# Mutating a nanobody against rice Os04g0348600

The starting design is a 117-residue nanobody modelled against the Os04g0348600 protein of rice (Oryza), whose sequence here may cover just one domain.

Target: MAQRVGHSADGVFVMIVDEDKSHANFARGMLSSLNFHVIVYSSPVNALVFLENNAQDVAVVLAAVDMKQLSGFQFLEAARVKRQDLQVISK

Starting nanobody: QVQLQESGGGLVQAGGSLRLSCKASGITVSFNDMTWYRQAPGKERELVALITSRGVTLTVDSVKGRFTISRDNVQNTVYLEMNNLKPEDTAVYYCNAFVLASAKDYWGQGTQVTVSS

Predicted complex (target, then binder):
Amino acid sequence: MAQRVGHSADGVFVMIVDEDKSHANFARGMLSSLNFHVIVYSSPVNALVFLENNAQDVAVVLAAVDMKQLSGFQFLEAARVKRQDLQVISK
Amino acid sequence: QVQLQESGGGLVQAGGSLRLSCKASGITVSFNDMTWYRQAPGKERELVALITSRGVTLTVDSVKGRFTISRDNVQNTVYLEMNNLKPEDTAVYYCNAFVLASAKDYWGQGTQVTVSS
Repeated sequence: MAQRVGHSADGVFVMIVDEDKSHANFARGMLSSLNFHVIVYSSPVNALVFLENNAQDVAVVLAAVDMKQLSGFQFLEAARVKRQDLQVISK
Repeated sequence: QVQLQESGGGLVQAGGSLRLSCKASGITVSFNDMTWYRQAPGKERELVALITSRGVTLTVDSVKGRFTISRDNVQNTVYLEMNNLKPEDTAVYYCNAFVLASAKDYWGQGTQVTVSS
């Protein structure tokens, strides 16, 4: 998940997808303290809609495994169909 | 202690412009991620635009080129400049701050934007 200096300069974001607000905010706080630019989605369906139209703004997606609307694995599969080179990490 | 107060909403005709303001107290806007969300009737709250503490912006595709997020560090205020407004932009607009020190986000009460056709 390391951000490369020359690659991250112009608004590349880490996306957190996690229905649990406390877990999402904890992860956001940690990543932000490491100087990542972070967006959070609590709905994996809405996250996929965002990726459909804005995938170029996101380098890495951190998705929770245990989600009600879609599991992290279902999210991974759907996200890969929309953008094959997207790094998606399940937790 | 953290308070966010939105203003600048109202009724406007399609094609018109509005500038929303979010005045913050209890935090410094330039030290935190500041986000505008909106919620239309019967819909979930959705991200519109974000400015990170480092000044990097993100604007969702549906409003890209029409909406611009900015901030004024002297006034401790975040703005959303909205141009070429459309009826589908009708929503309550909320300001959000993510405070790094507490790992919490805070919300304003919202300001109504209504775009008539």

Numbering runs sequentially along each chain, with no antibody scheme. All structures and effects are computed rather than measured, with each outcome based on how a predicted interface is rated.

The nanobody's CDR3 lies along a target helix spanning Lys21 to Ser33, where Asp33 of CDR1 also forms a salt bridge with the target's Arg28. CDR2 covers the target's strand residues Phe13, His37 and Ile39, while the framework reaches its helical Asn46, Phe50, Asn53, Asn54 and Asp57.

Every mutation is in the nanobody. Each mutant is made from, and compared with, the best design so far, called the baseline.

## L58Y

What does L58Y do in CDR2? It brings a large predicted loss. Leu58 nestles among the target's Phe13, Ile39 and Phe50, whereas the mutant has no reliable placement. Tyrosine may be too bulky or too polar for this hydrophobic cluster.

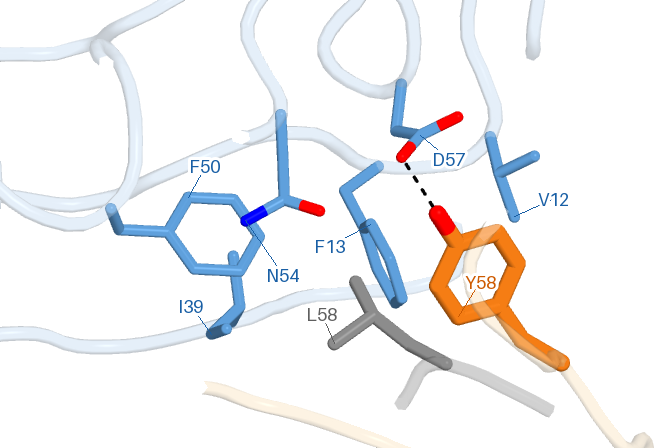
L58Y near the target's Phe13, Ile39 and Phe50, with the old side chain gray, the new one orange and target residues blue. Throughout, dashed lines are the polar contacts of just the one model drawn; the text goes by what most predictions agree on, which may be fewer bonds.

## D33E, F98G and A103P

How does the design take D33E in CDR1 with F98G and A103P in CDR3? The trio is expected to reduce affinity sharply. In the baseline, Asp33 pairs with the target's Arg28, Phe98 lies against its Asn25, Arg28 and Gly29, and Ala103 grazes its Asn25. The mutant's pose is uncertain. A longer acid, a missing ring and a constrained backbone could each contribute.

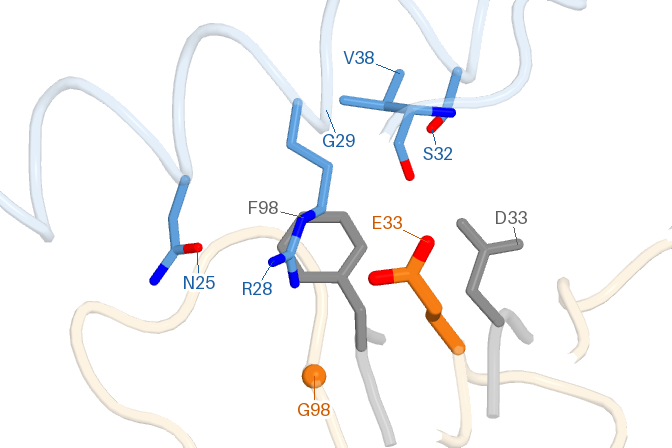
F98G and D33E near the target's Asn25, Arg28 and Gly29.

## K104T

Does K104T in CDR3 make a difference? The prediction is essentially unchanged. Lys104 only brushes the target's Asn25, and threonine makes no lasting contact, so there seems little to lose here. The baseline keeps lysine.

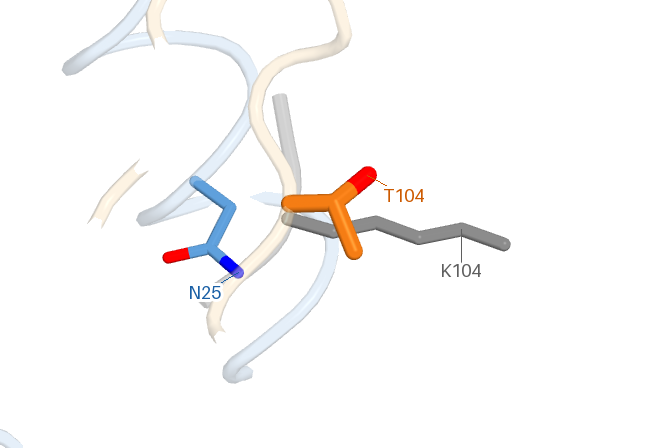
K104T beside the target's Asn25.

## D105H

And D105H, one position along? Here the predicted loss is large. Asp105 forms a salt bridge with the target's Lys21 and a hydrogen bond with its Asn25. Histidine lacks the negative charge that suits this basic part of the helix, which may be why no dependable pose emerges.

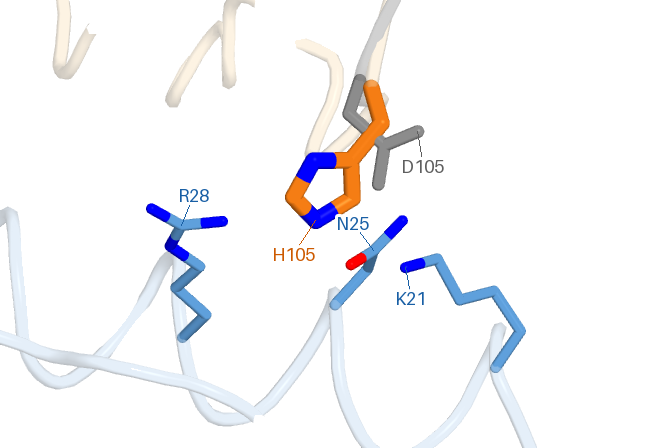
D105H overlaid on the baseline pose, with the target's Lys21, Asn25 and Arg28.

## T35W

What follows from T35W in CDR1? Predicted affinity falls steeply. Thr35 makes only glancing contact with the target's Arg28, and the mutant cannot be placed with confidence. A light contact need not mean there is room for tryptophan's double ring.

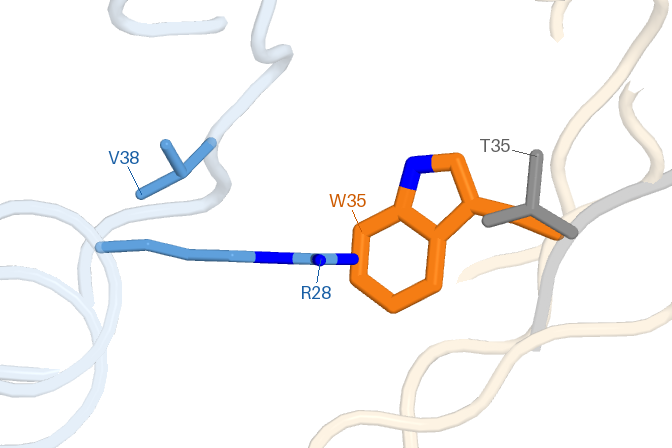
T35W near the target's Arg28 and Val38.

## F98K

What if F98K puts a charge into CDR3? The result is a large predicted loss. Phe98 covers the target's Asn25, Arg28 and Gly29, while the lysine mutant finds no convincing pose. It trades a flat surface for a flexible, positive chain, plausibly unwelcome beside the target's arginine.

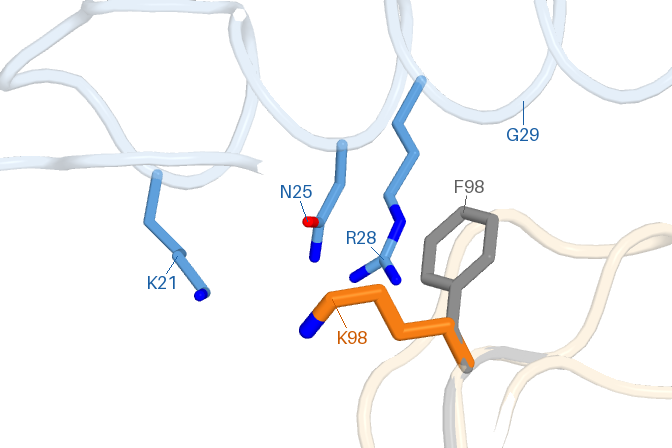
F98K overlaid on the baseline pose, with the target's Lys21, Asn25, Arg28 and Gly29.

## L50Y, T52Y and R54L

How do L50Y, T52Y and R54L fare together in CDR2? They are expected to reduce affinity greatly. Leu50 and Thr52 touch the target's Phe13, Thr52 and Arg54 touch its His37, and Thr52 also hydrogen-bonds to that histidine. The mutant's placement is unresolved. Two tyrosines might crowd the strands, but this mutant cannot separate the three effects.

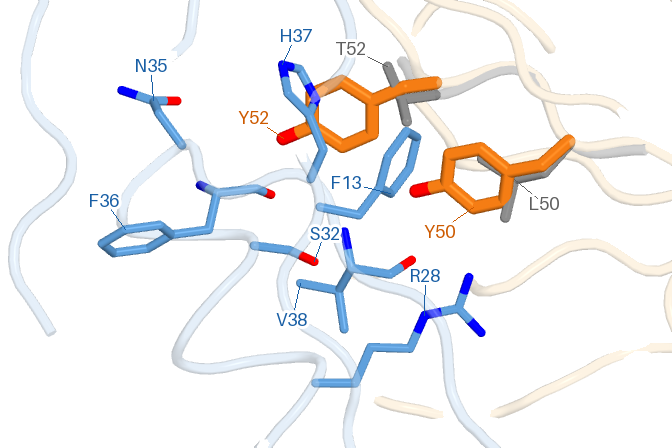
T52Y and L50Y overlaid on the baseline pose, near the target's Phe13 and His37.

## F98L

Where does F98L, an exchange of hydrophobic side chains, lead? To another large predicted loss. The phenyl ring's fit against the target helix gives way to an uncertain pose, suggesting that hydrophobicity alone is insufficient here.

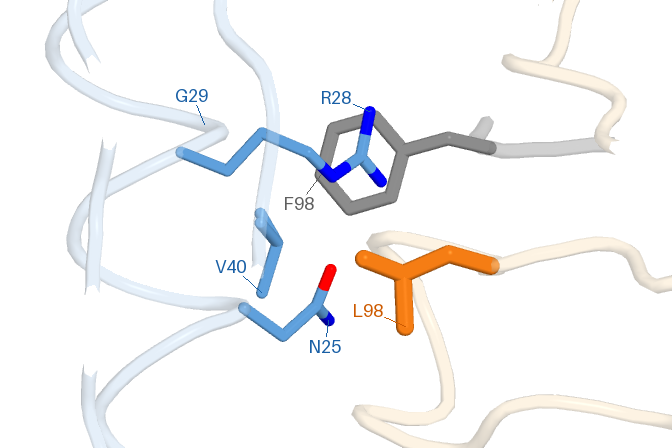
F98L beside the target's Asn25, Arg28 and Gly29.

## F98Y

What does F98Y make of the same position? Predicted affinity holds about level. Tyr98 keeps the packing on the target's Asn25, Arg28 and Gly29 and adds hydrogen bonds to the backbone of Asn25 and Gly29. However, the nanobody's Asp105 loses its salt bridge to the target's Lys21, perhaps cancelling any benefit. Phenylalanine stays in the baseline.

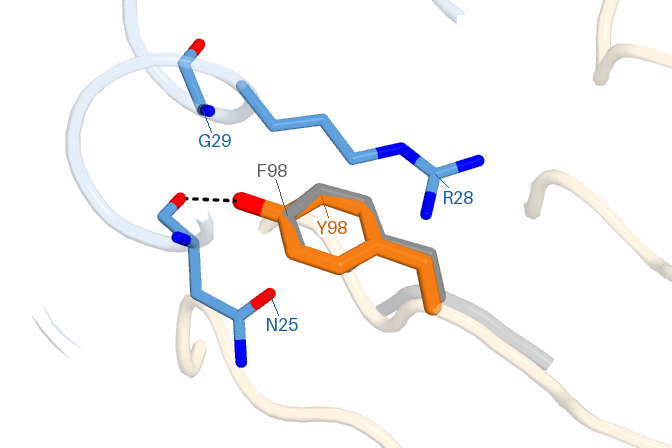
F98Y beside the target's Asn25, Arg28 and Gly29.

## V56S, T59L and F98L

What happens when V56S and T59L in CDR2 accompany F98L? The predicted loss is large. Val56 rests on the target's Phe13 and His37, Thr59 skims its Asn54, and Phe98 meets its helix; the mutant has no trustworthy pose. Since F98L alone is similarly costly, we learn little about the other two.

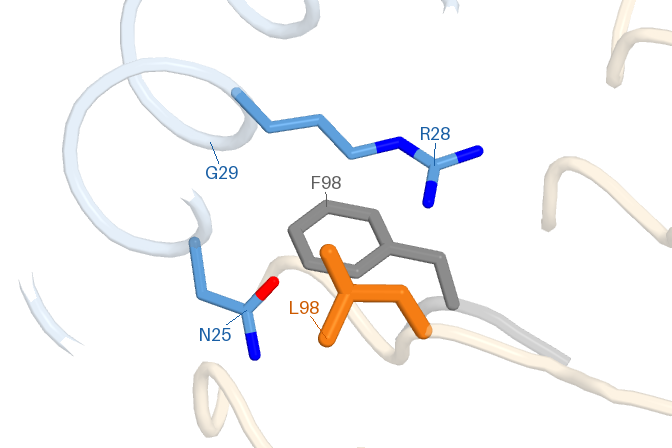
F98L overlaid on the baseline pose, with the target's Asn25, Arg28 and Gly29.

## F98Q

How does F98Q, with its neutral amide, compare? It gives a predicted loss, though milder than with lysine or leucine. Glutamine can form hydrogen bonds but lacks the broad face that Phe98 presents to the target helix, and its pose remains unsettled.

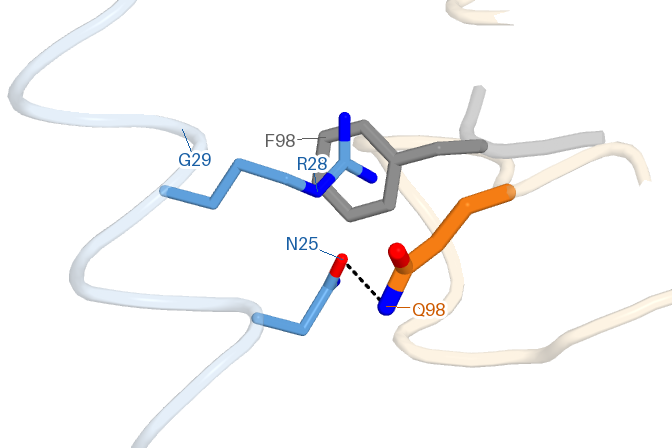
F98Q beside the target's Asn25, Arg28 and Gly29.

## T35R

Back in CDR1, what about T35R? It is expected to reduce affinity substantially. Threonine's faint touch on the target's Arg28 gives way to no reliable arrangement. Charge repulsion may contribute, but since tryptophan also fares poorly, limited space is the simpler shared explanation.

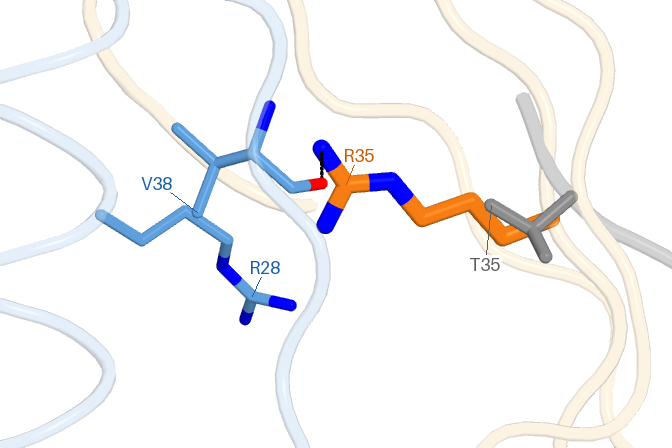
T35R near the target's Arg28 and Val38.

## F98M

Can F98M stand in for the ring? The model predicts a loss. Methionine is nonpolar and pliable, yet no clear pose replaces the packing of Phe98 on the target's Asn25, Arg28 and Gly29. A rigid, flat shape may be what is missing.

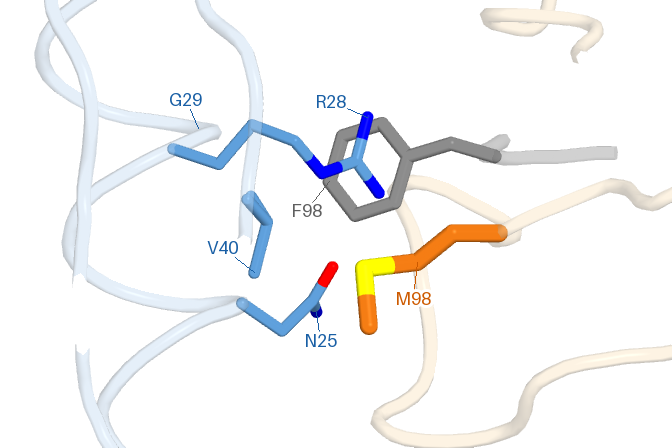
F98M beside the target's Asn25, Arg28 and Gly29.

## F98V

What of the compact side chain in F98V? This too is expected to reduce affinity, and the pose is doubtful. Valine probably covers less of the target helix than phenylalanine, although the contacts do not explain why it costs less than leucine.

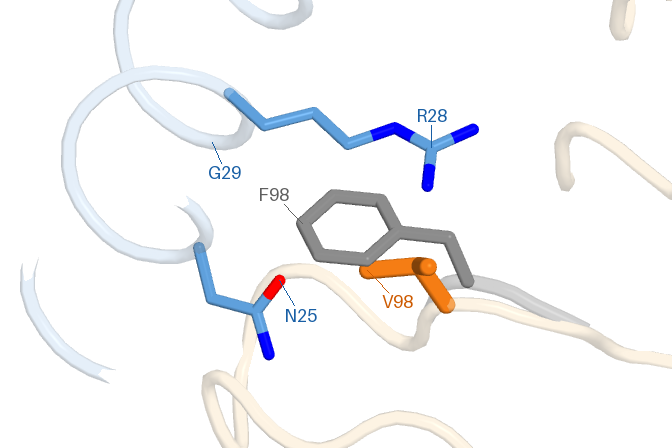
F98V overlaid on the baseline pose, with the target's Asn25, Arg28 and Gly29.

## L50F, F98Q and L100T

What do L50F in CDR2 and F98Q and L100T in CDR3 add up to? A large predicted loss. In the baseline, Leu50 meets the target's Phe13, while Leu100 continues the helix packing of Phe98 across the target's Gly29, Ser32 and Ser33. The mutant lacks a credible pose and falls further than F98Q alone, so L50F, L100T or both probably add to the cost.

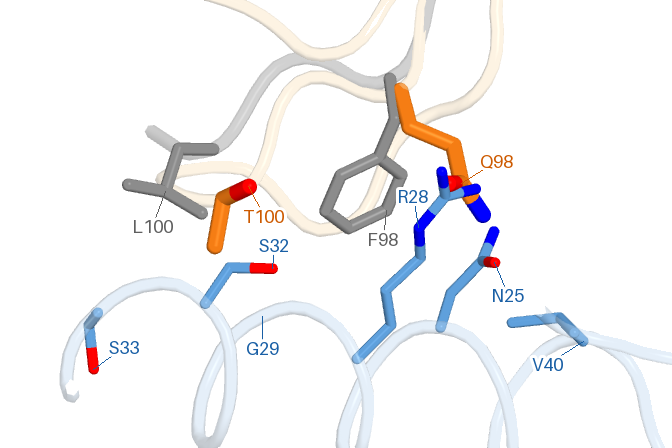
F98Q and L100T overlaid on the baseline pose, along the target's Asn25, Arg28, Gly29, Ser32 and Ser33.

## L50M

How is L50M received in CDR2? There is no appreciable predicted change. Leucine leans on the target's Phe13, and methionine leans on its Ile39 instead, apparently an even trade of hydrophobic contacts. The baseline is still the starting design.

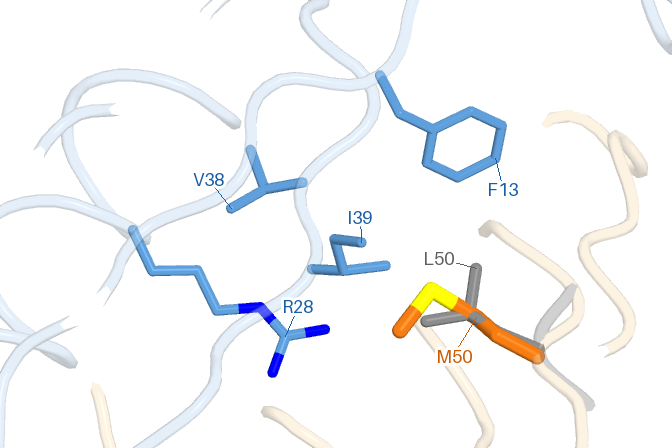
L50M near the target's Phe13 and Ile39.

## T59Y

What does T59Y do further along CDR2? It yields a predicted gain and becomes the baseline. Thr59 hardly reaches the target's Asn54, whereas Tyr59 forms a backbone hydrogen bond with it. No target packing is seen for the ring, so it may help indirectly by positioning the chain.

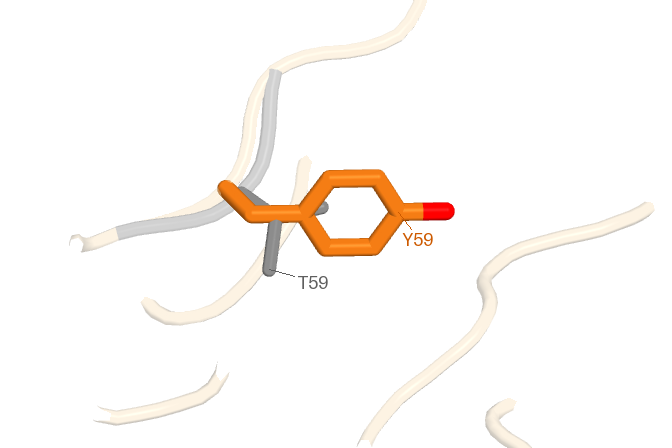
T59Y, with no target residue close enough to be drawn.

## S53R, V56A and T57I

On the T59Y baseline, what comes of S53R, V56A and T57I in CDR2? Together they are expected to enhance affinity, and all three are carried forward. Ser53 has no stable target contact, but Arg53 hydrogen-bonds to the target's Asn35 and Ser32 backbone. Ala56 retains valine's packing on the target's Phe13 and His37 while giving up Gly11. Ile57, like threonine, brushes the target's Phe13, and now also its Ser8 and Ala9. Arginine's long reach is an appealing explanation, but none of the three is tested alone.

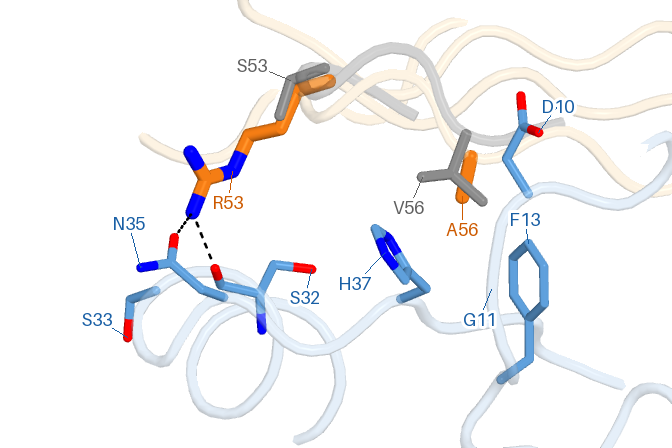
V56A and S53R near the target's Phe13, Ser32, Asn35 and His37.

## R54L

With those mutations in place, what does R54L do by itself? It gives a predicted gain and joins the baseline. Arg54 at this stage packs against the target's Asn35 and hydrogen-bonds to its backbone. Leu54 gives up that bond but packs against both Asn35 and His37, suggesting that nonpolar coverage is worth more here. The same mutation appears earlier in a large predicted loss, showing how little a combined result says about each member.

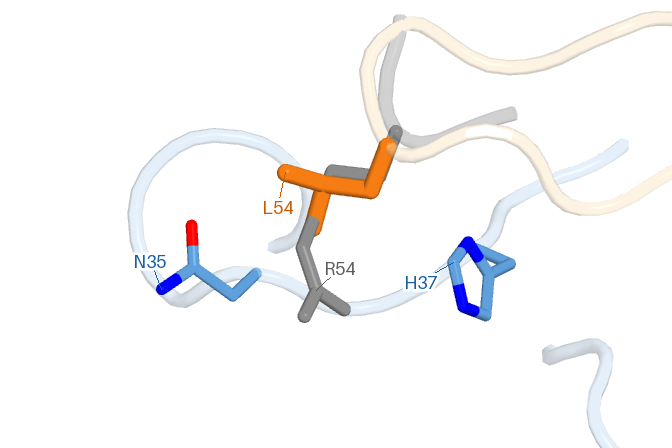
R54L beside the target's Asn35 and His37.

## What this target wants from a binder

The best design carries S53R, R54L, V56A, T57I and T59Y, all in CDR2. It shows a large predicted gain over the start, and its modelled interface is moderately confident.

Final nanobody: QVQLQESGGGLVQAGGSLRLSCKASGITVSFNDMTWYRQAPGKERELVALITRLGAILYVDSVKGRFTISRDNVQNTVYLEMNNLKPEDTAVYYCNAFVLASAKDYWGQGTQVTVSS

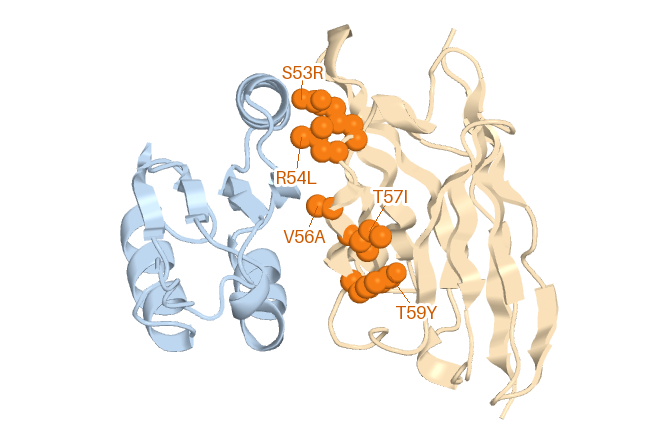
The whole final complex, with the target pale blue, the nanobody pale orange and side chains that differ from the start as orange spheres.

Along the target's Lys21 to Ser33 helix, the predictions favor an aromatic ring at nanobody position 98, either phenylalanine or tyrosine, and the acidic Asp105, which in the final model pairs with both Lys21 and Arg28. The nanobody's Asp33 and Leu100 complete this patch, though neither is varied alone.

Over the target's Phe13, Ile39 and Phe50, they favor moderately sized hydrophobic residues: leucine at nanobody position 58, and leucine or methionine at 50. Around the target's Asn35 and His37, they favor the nanobody's nonpolar Leu54, alongside the hydrogen-bonding Thr52 and the combination of Arg53, Ala56 and Ile57. Tyrosine is preferred to threonine at 59. The framework's Glu44, Asp61 and Lys64 maintain untested polar contacts with the target's Asn46, Asn54 and Asp57, respectively.

In the nanobody, the predictions argue against large side chains at 35, tyrosine at 58, histidine in place of the acid at 105, and giving up the ring at 98.